Residue replacements in a minibinder against a ChrR-like cupin

The target was a ChrR-like cupin domain-containing protein.

Target sequence: MVEKILNWDEEAGVSTRMLKFPPGVETSEVIFHDFWEEVFILEGELHDKSISTTFTGGMYACRPPGMPHGPYISPIGCTTFEVRYYRK

Starting minibinder sequence: GKKKMYFEFEFDKDSLKDVKGLIEFLEKELKEVEKEVEEGDEDDEEELFRELRALLVLVKFGLIMFDVSEEEREILRKLKRRILKGLRKVN

The two are predicted to dock like this:
């Protein structure tokens, strides 16, 4: 898995990144965040075991704070565009 | 149906292959969302907020990931301003 930070604003708590999951990736952890996380699937497939859902290119998902997500499986690989923010 | 703990939308990925398709998609969807915002149904405010956020993410995607012309950049900036106006109305 490769991460590229595209924008970061520490004061506002906003960040934008791309993630690239190589073909065959399988992660082992369930993840929790205290921020809102928006994910736009650019290409490929990403299966999220916590919610039994496979996301494919063209899909958008918004994870609220505290939502369990992962572990991930991506047999064909996946590229995502992600925005993280705090809502007042 | 079973309530999801997260919001999701599915976009037409063919419309998102290049900046021209992205702009056309955004203009169409934003016009519809703006109409709903102006109609002022309080029961829909969270859904409208999520839709506007999704469109904002697509504008950011367009500005960062495509090699946009000055004209296309200006269109995307105007779309961003319209989205932010909508967010202020429903937030």

All structures here were computed, and every verdict on binding is a prediction drawn from them rather than a measurement.

The first trial made the replacements E46K and I64V in the starting design, which served as the parent. Predicted affinity fell sharply, and no reliable complex was modelled. In the parent, E46 formed a salt bridge with target R87, and I64, on the same helix, lay against target L6 and F81. Lysine would bring like charges together and valine would cover less nonpolar surface, so either could have contributed. Both were discarded.

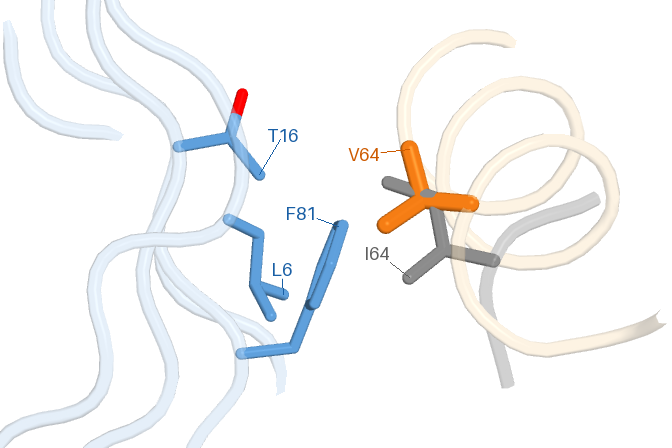
I64V beside target L6, T16 and F81, with the old side chain gray, the new one orange and the target's residues blue. These views use one predicted model apiece and draw its polar contacts as dashes; some don't hold up in repeat predictions, and the text doesn't count them.

The second trial, K13Y with L22I, gave a better predicted binder. K13, in the binder's first helix, had touched only target G57. Tyrosine reached target G58 as well and made a hydrogen bond to the backbone of target L42. Glycines leave the backbone exposed, which may suit a flat ring. Position 22 had no lasting target contact in either form, while binder N91 gained a hydrogen bond to target R87. The contacts pointed to the tyrosine, although it was not tested alone. This design became the parent.

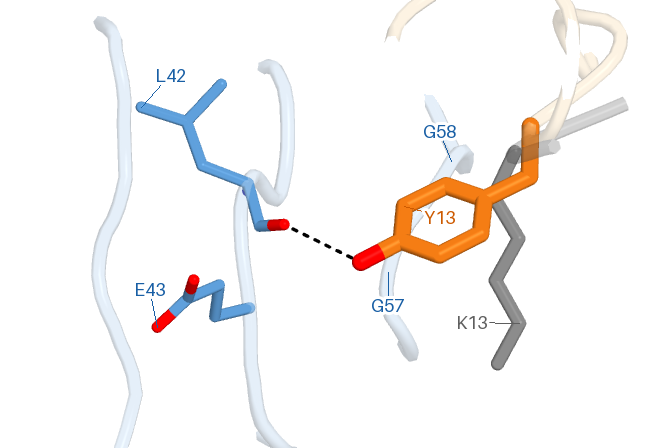
K13Y with target L42, E43, G57 and G58.

With F7L and I64M, the third trial produced a much poorer predicted binder. F7, in the binder's strand, had rested on target Y60 and shared a backbone hydrogen bond with target C62, whereas leucine only grazed this region. M64 kept contact with target L6 but exchanged F81 for T16. Binder R50 also lost its hydrogen bond to target Y85. Looser strand pairing and the loss of packing against F81 were both plausible causes. The parent was kept.

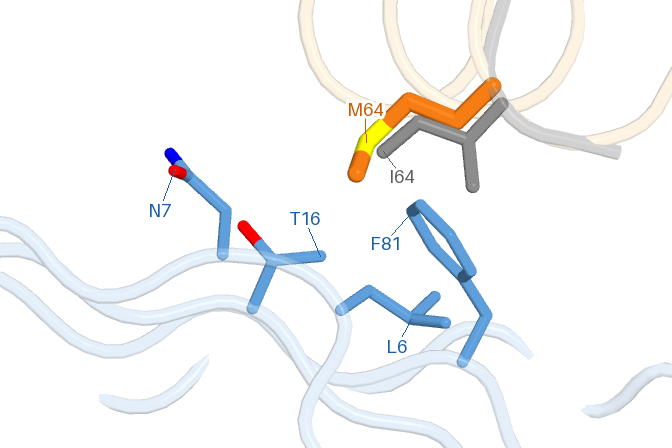
I64M among target L6, N7, T16 and F81.

The fourth trial combined R53L, A54W and I64M in the third helix. Predicted affinity dropped steeply, with no dependable placement of the binder. R53 had formed a salt bridge with target E38 and lain along target Y85, and leucine could not supply that charge. A54 sat against target Y60, where tryptophan might well be too large. M64 again altered the contact near target F81. None was retained.

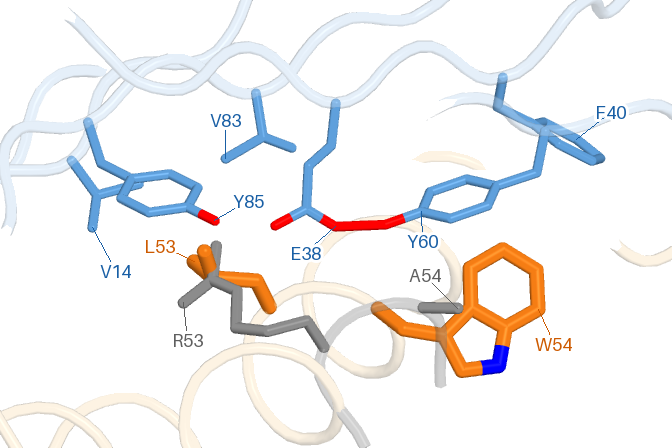
R53L and A54W with target V14, E38, F40, Y60, V83 and Y85.

In the fifth trial, E46D and F61Q made the design a far poorer predicted binder, and its position on the target was uncertain. Binder F61 had nestled among target F40, L42 and F81, a nonpolar patch that offers little to a glutamine amide. Aspartate preserved the charge facing target R87, though on a shorter side chain. Losing the ring seemed the more disruptive change. The parent stood.

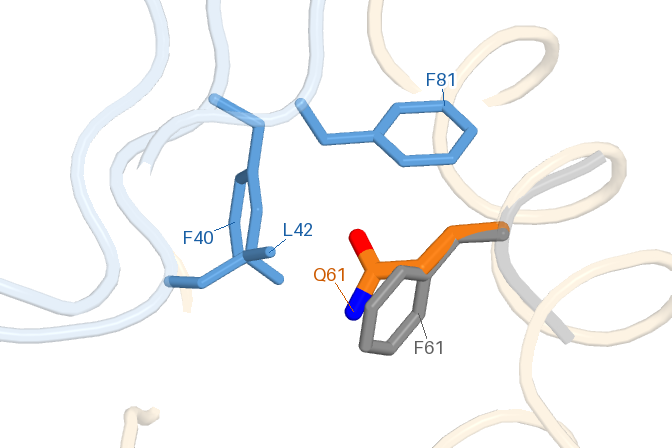
F61Q facing target F40, L42 and F81.

The sixth trial introduced Y13W, V57E and F61A, and predicted affinity fell a long way. No trustworthy complex emerged. Binder V57 had contacted target E38, Y60, F81 and V83, so glutamate would put a charge in largely nonpolar surroundings and beside another acid. Alanine would leave most of the space of F61 empty, and tryptophan lacked the hydroxyl that Y13 offered target L42. All were set aside.

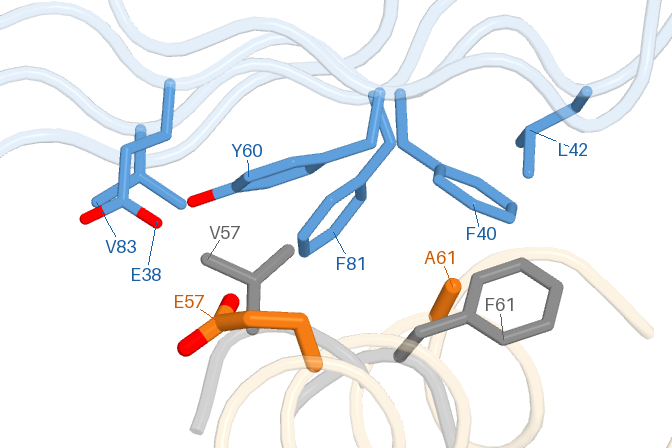
V57E and F61A with target E38, F40, L42, Y60, F81 and V83.

A much poorer predicted binder came from the seventh trial, which made F7Y, Y13F and A54N. The model could not place it with confidence. Binder F7 and A54 both bordered target Y60, and each replacement there added bulk and polarity. Phenylalanine at position 13 kept the ring but could not make the side-chain hydrogen bond to target L42. These effects could not be separated, and the parent was unchanged.

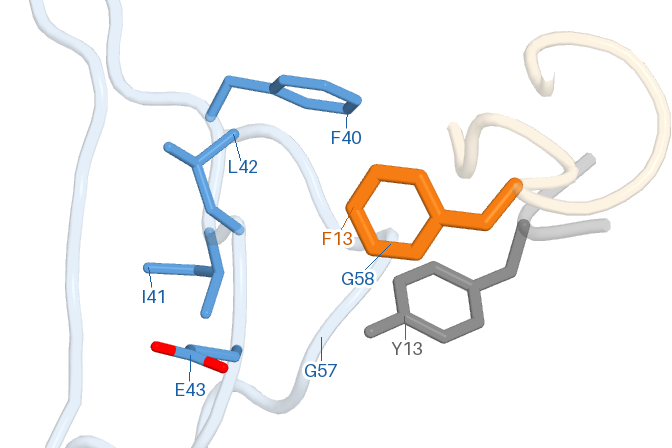
Y13F near target F40, I41, L42, E43, G57 and G58.

The eighth trial carried F7N, L16E and R53F. Predicted affinity was again far lower, without a credible bound structure. Asparagine removed the ring that lay on target Y60, and glutamate put a charge where binder L16 had met target F40. Phenylalanine could conceivably lie against target Y85, but it could not replace the salt bridge from R53 to target E38. The variant was dropped.

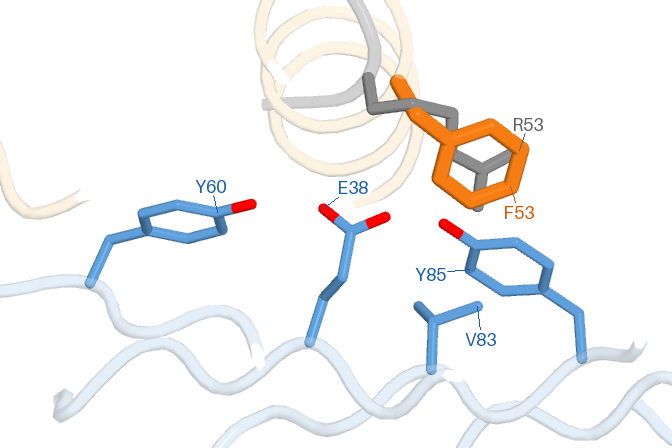
R53F with target E38, Y60, V83 and Y85.

In the ninth trial, K4N and Y6L raised predicted affinity. Both lay in the loop before the binder's strand. Like the tyrosine, leucine touched target I51, F55 and M67, but it contacted R63 in place of A61. N4 only brushed target P64 and M67, where lysine had made no regular contact. Nearby, binder K3 settled against target W36 and binder E8 against target F55. Binder R50 lost its hydrogen bond to target Y85 and moved away from the like charge of target R87, although K3 now approached that charge. The smaller residue at position 6 may have let the loop seat better. Both replacements passed into the new parent.

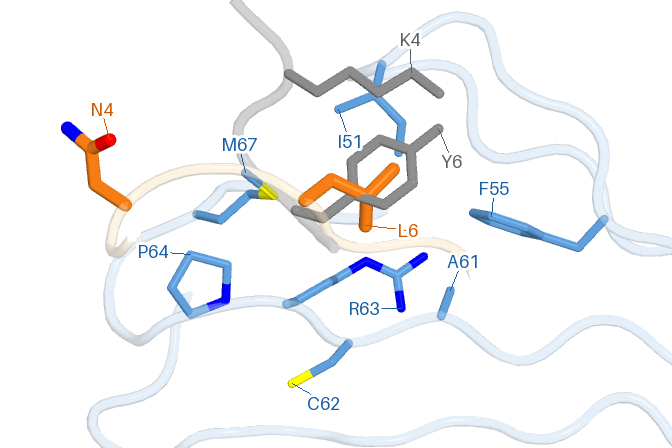
Y6L and K4N with target I51, F55, A61, C62, R63, P64 and M67.

The tenth trial paired E46D with I64M and yielded a poorer predicted binder. D46 kept the salt bridge to target R87, and M64 added target W8 to its contact with target L6. However, binder K3 left target W36, and binder R50 traded a hydrogen bond to the backbone of target C62 for one to Y85, coming close to R87 again. That rearrangement may have outweighed the added contact. Since E46D still allowed a modelled complex here, F61Q became the likelier source of the uncertain placement in the fifth trial. Neither replacement was adopted.

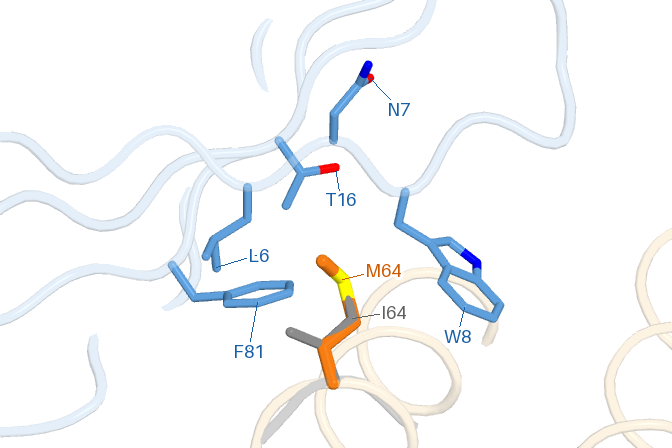
I64M with target L6, N7, W8, T16 and F81.

Predicted affinity fell heavily in the eleventh trial, with M5R and F49L. Position 5 in the binder's loop made only glancing contacts, near target C62 and P64, before and after. F49 had lain against target R87, an arrangement in which an aromatic face can stabilize a positive charge. Leucine lost that contact, and the salt bridge from binder E46 to R87 disappeared, as did the contact of binder K3 with target W36. The ring may therefore have helped hold the arginine in place. The parent remained.

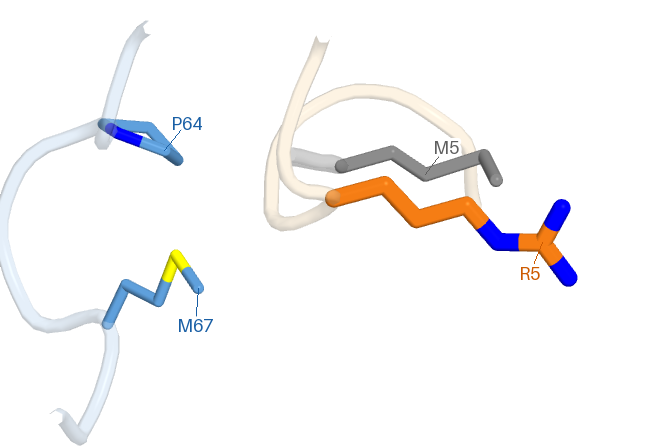
M5R beside target P64 and M67.

The twelfth trial, Y13F with E46V, was a far poorer predicted binder. F13 still covered target G57 and G58 but made no hydrogen bond to target L42. V46 lost the salt bridge and had no persistent target contact. Binder K3 and R50 also released target W36 and C62, respectively. Ring packing at position 13 was apparently not enough to sustain the design once these interactions were gone, and it was not carried forward.

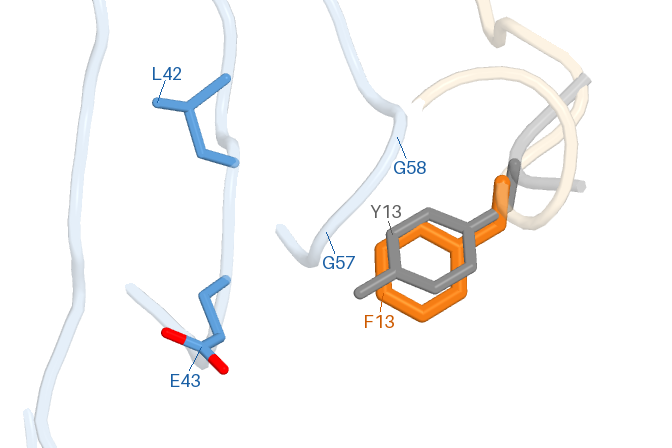
Y13F with target L42, E43, G57 and G58.

F9D and E46R, in the thirteenth trial, lowered predicted affinity greatly and left no convincing complex. Binder F9 had paired with the backbone of target Y60 and packed against that residue. Aspartate is charged and generally a poor strand former, so it may have unsettled the pairing. Arginine at position 46 would repel target R87. The parent was retained.

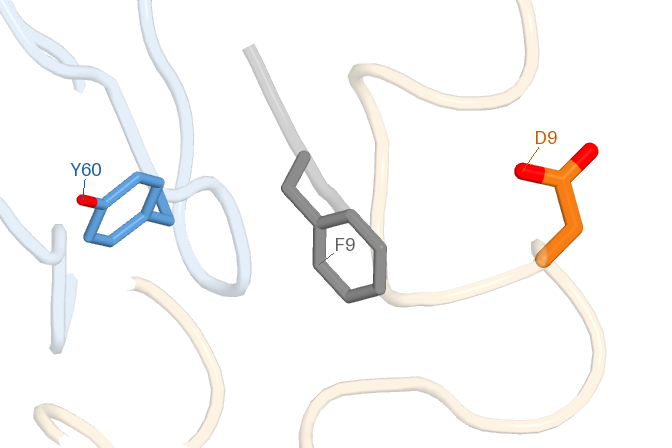
F9D near target Y60, with the variant laid onto the earlier design's pose.

The fourteenth trial made L6F, F9L and E46F, and the predicted binder was much poorer. Binder F6 kept the leucine's contacts and added target A61 and C62, while L9 preserved both the backbone bond and the packing with target Y60. F46, however, lost hold of target R87. Binder K3 and R50 both left target W36, and R50 lost its bond to target C62. Gains elsewhere, including a hydrogen bond from binder R53 to target Y85, did not appear to compensate. The replacements were rejected.

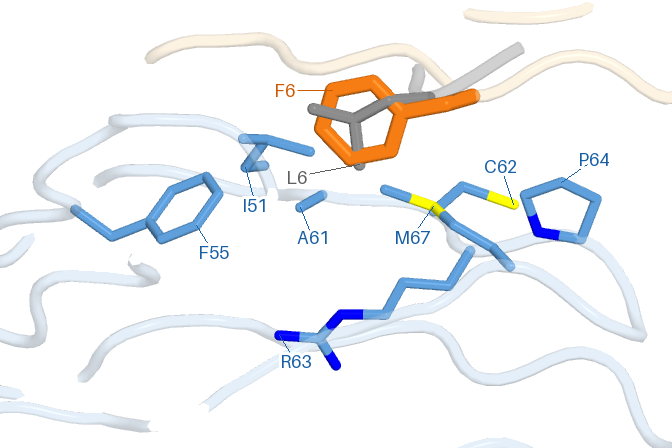
L6F among target I51, F55, A61, C62, R63, P64 and M67.

For the fifteenth trial, L6F was joined by R53H and L58F. Predicted affinity declined steeply, and the binding arrangement was unresolved. Histidine is shorter than arginine and mostly neutral, making it a weak substitute opposite target E38. Binder L58 already touched target F40, where a ring might cause crowding. F6 had been accommodated in the previous model, which cast more suspicion on the helix replacements. The parent stayed.

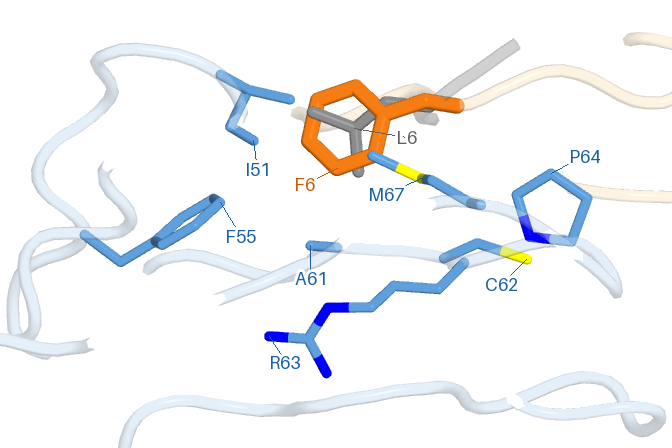
L6F with target I51, F55, R63, M67 and neighbouring residues.

The sixteenth trial, Y13N and R53L, also gave a far poorer predicted binder with no secure position on the target. Asparagine can form hydrogen bonds, but it probably lacked the reach to span target G57 and G58 toward L42. Leucine again removed the partner of target E38. Neither was kept.

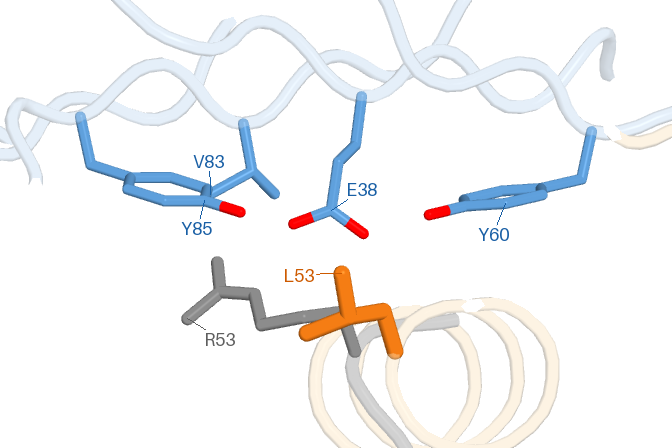
R53L facing target E38, Y60, V83 and Y85.

In the seventeenth trial, K3I, Y13H and V57W brought a large fall in predicted affinity, and no reliable complex was obtained. Isoleucine removed a positive charge near target R87 but also changed the side chain resting on target W36. Histidine shortened the reach of position 13. Tryptophan was probably too bulky for the space V57 occupied among target E38, Y60, F81 and V83. The parent was left as it was.

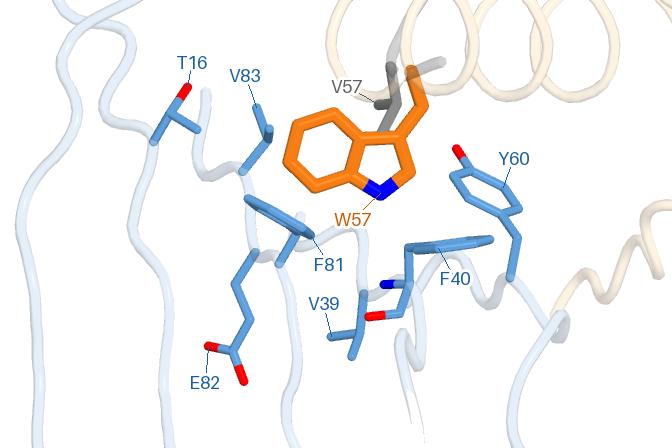
V57W with target T16, V39, F40, Y60, F81, E82 and V83.

The eighteenth trial combined E8K, F9M and L16T, and predicted affinity rose. K8 touched target F55, as glutamate had. M9 kept the backbone hydrogen bond to target Y60 but gave up the packing, and T16 still met target F40. The gains appeared along the first helix. Binder Y13 switched its hydrogen bond to target E43, while binder K17 took over the backbone of target L42 and formed a salt bridge with E43. The smaller threonine may have let the helix shift, although no single replacement could be credited. All three were kept.

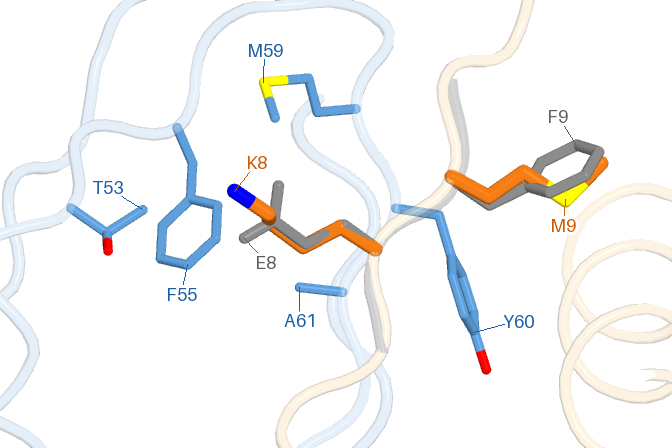
E8K and F9M with target T53, F55, M59, Y60 and A61.

This last variant was the best overall and a far better predicted binder than the start, with a confidently modelled interface. It carried K4N, Y6L, E8K, F9M, K13Y, L16T and L22I.

Final sequence: GKKNMLFKMEFDYDSTKDVKGIIEFLEKELKEVEKEVEEGDEDDEEELFRELRALLVLVKFGLIMFDVSEEEREILRKLKRRILKGLRKVN

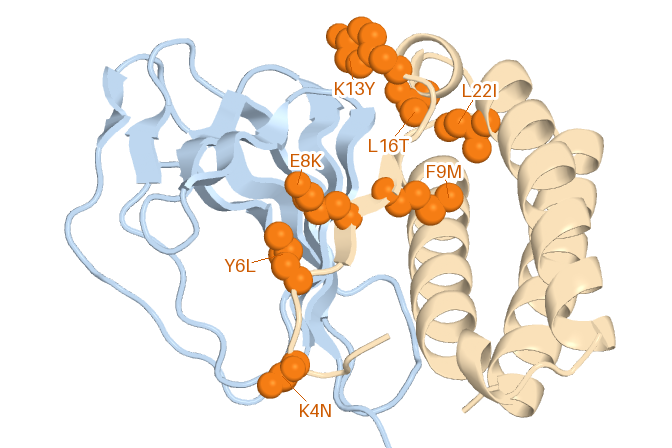
The final complex, with the target pale blue, the binder pale orange and side chains that differ from the start shown as orange spheres.

Taken together, the predictions favored a binder that paired a strand with the target's sheet and laid a helix across its nonpolar face. Binder positions 7, 9 and 11 bonded to the backbone of target C62, Y60 and G58. Phenylalanine remained the choice at 7, whereas 9 accepted methionine. On the helix, the favored side chains were small at A54, compact and nonpolar at V57, aromatic at F61 and aliphatic at L58 and I64, together covering target F40, L42, Y60, F81 and V83.

Around that core, the predictions favored R53 opposite target E38, and E46 with the ring of F49 at target R87. Tyrosine at 13, joined by K17, served the edge formed by target L42, E43, G57 and G58. The gains came with changes outside the long helix, including leucine at 6 and threonine at 16. The changes to avoid were charge or polarity in the nonpolar core, extra bulk at 54, 57 or 58, loss of either charged partner at 46 and 53, and loss of the tyrosine at 13. Because replacements were always made in groups, these preferences remained inferences about the individual positions.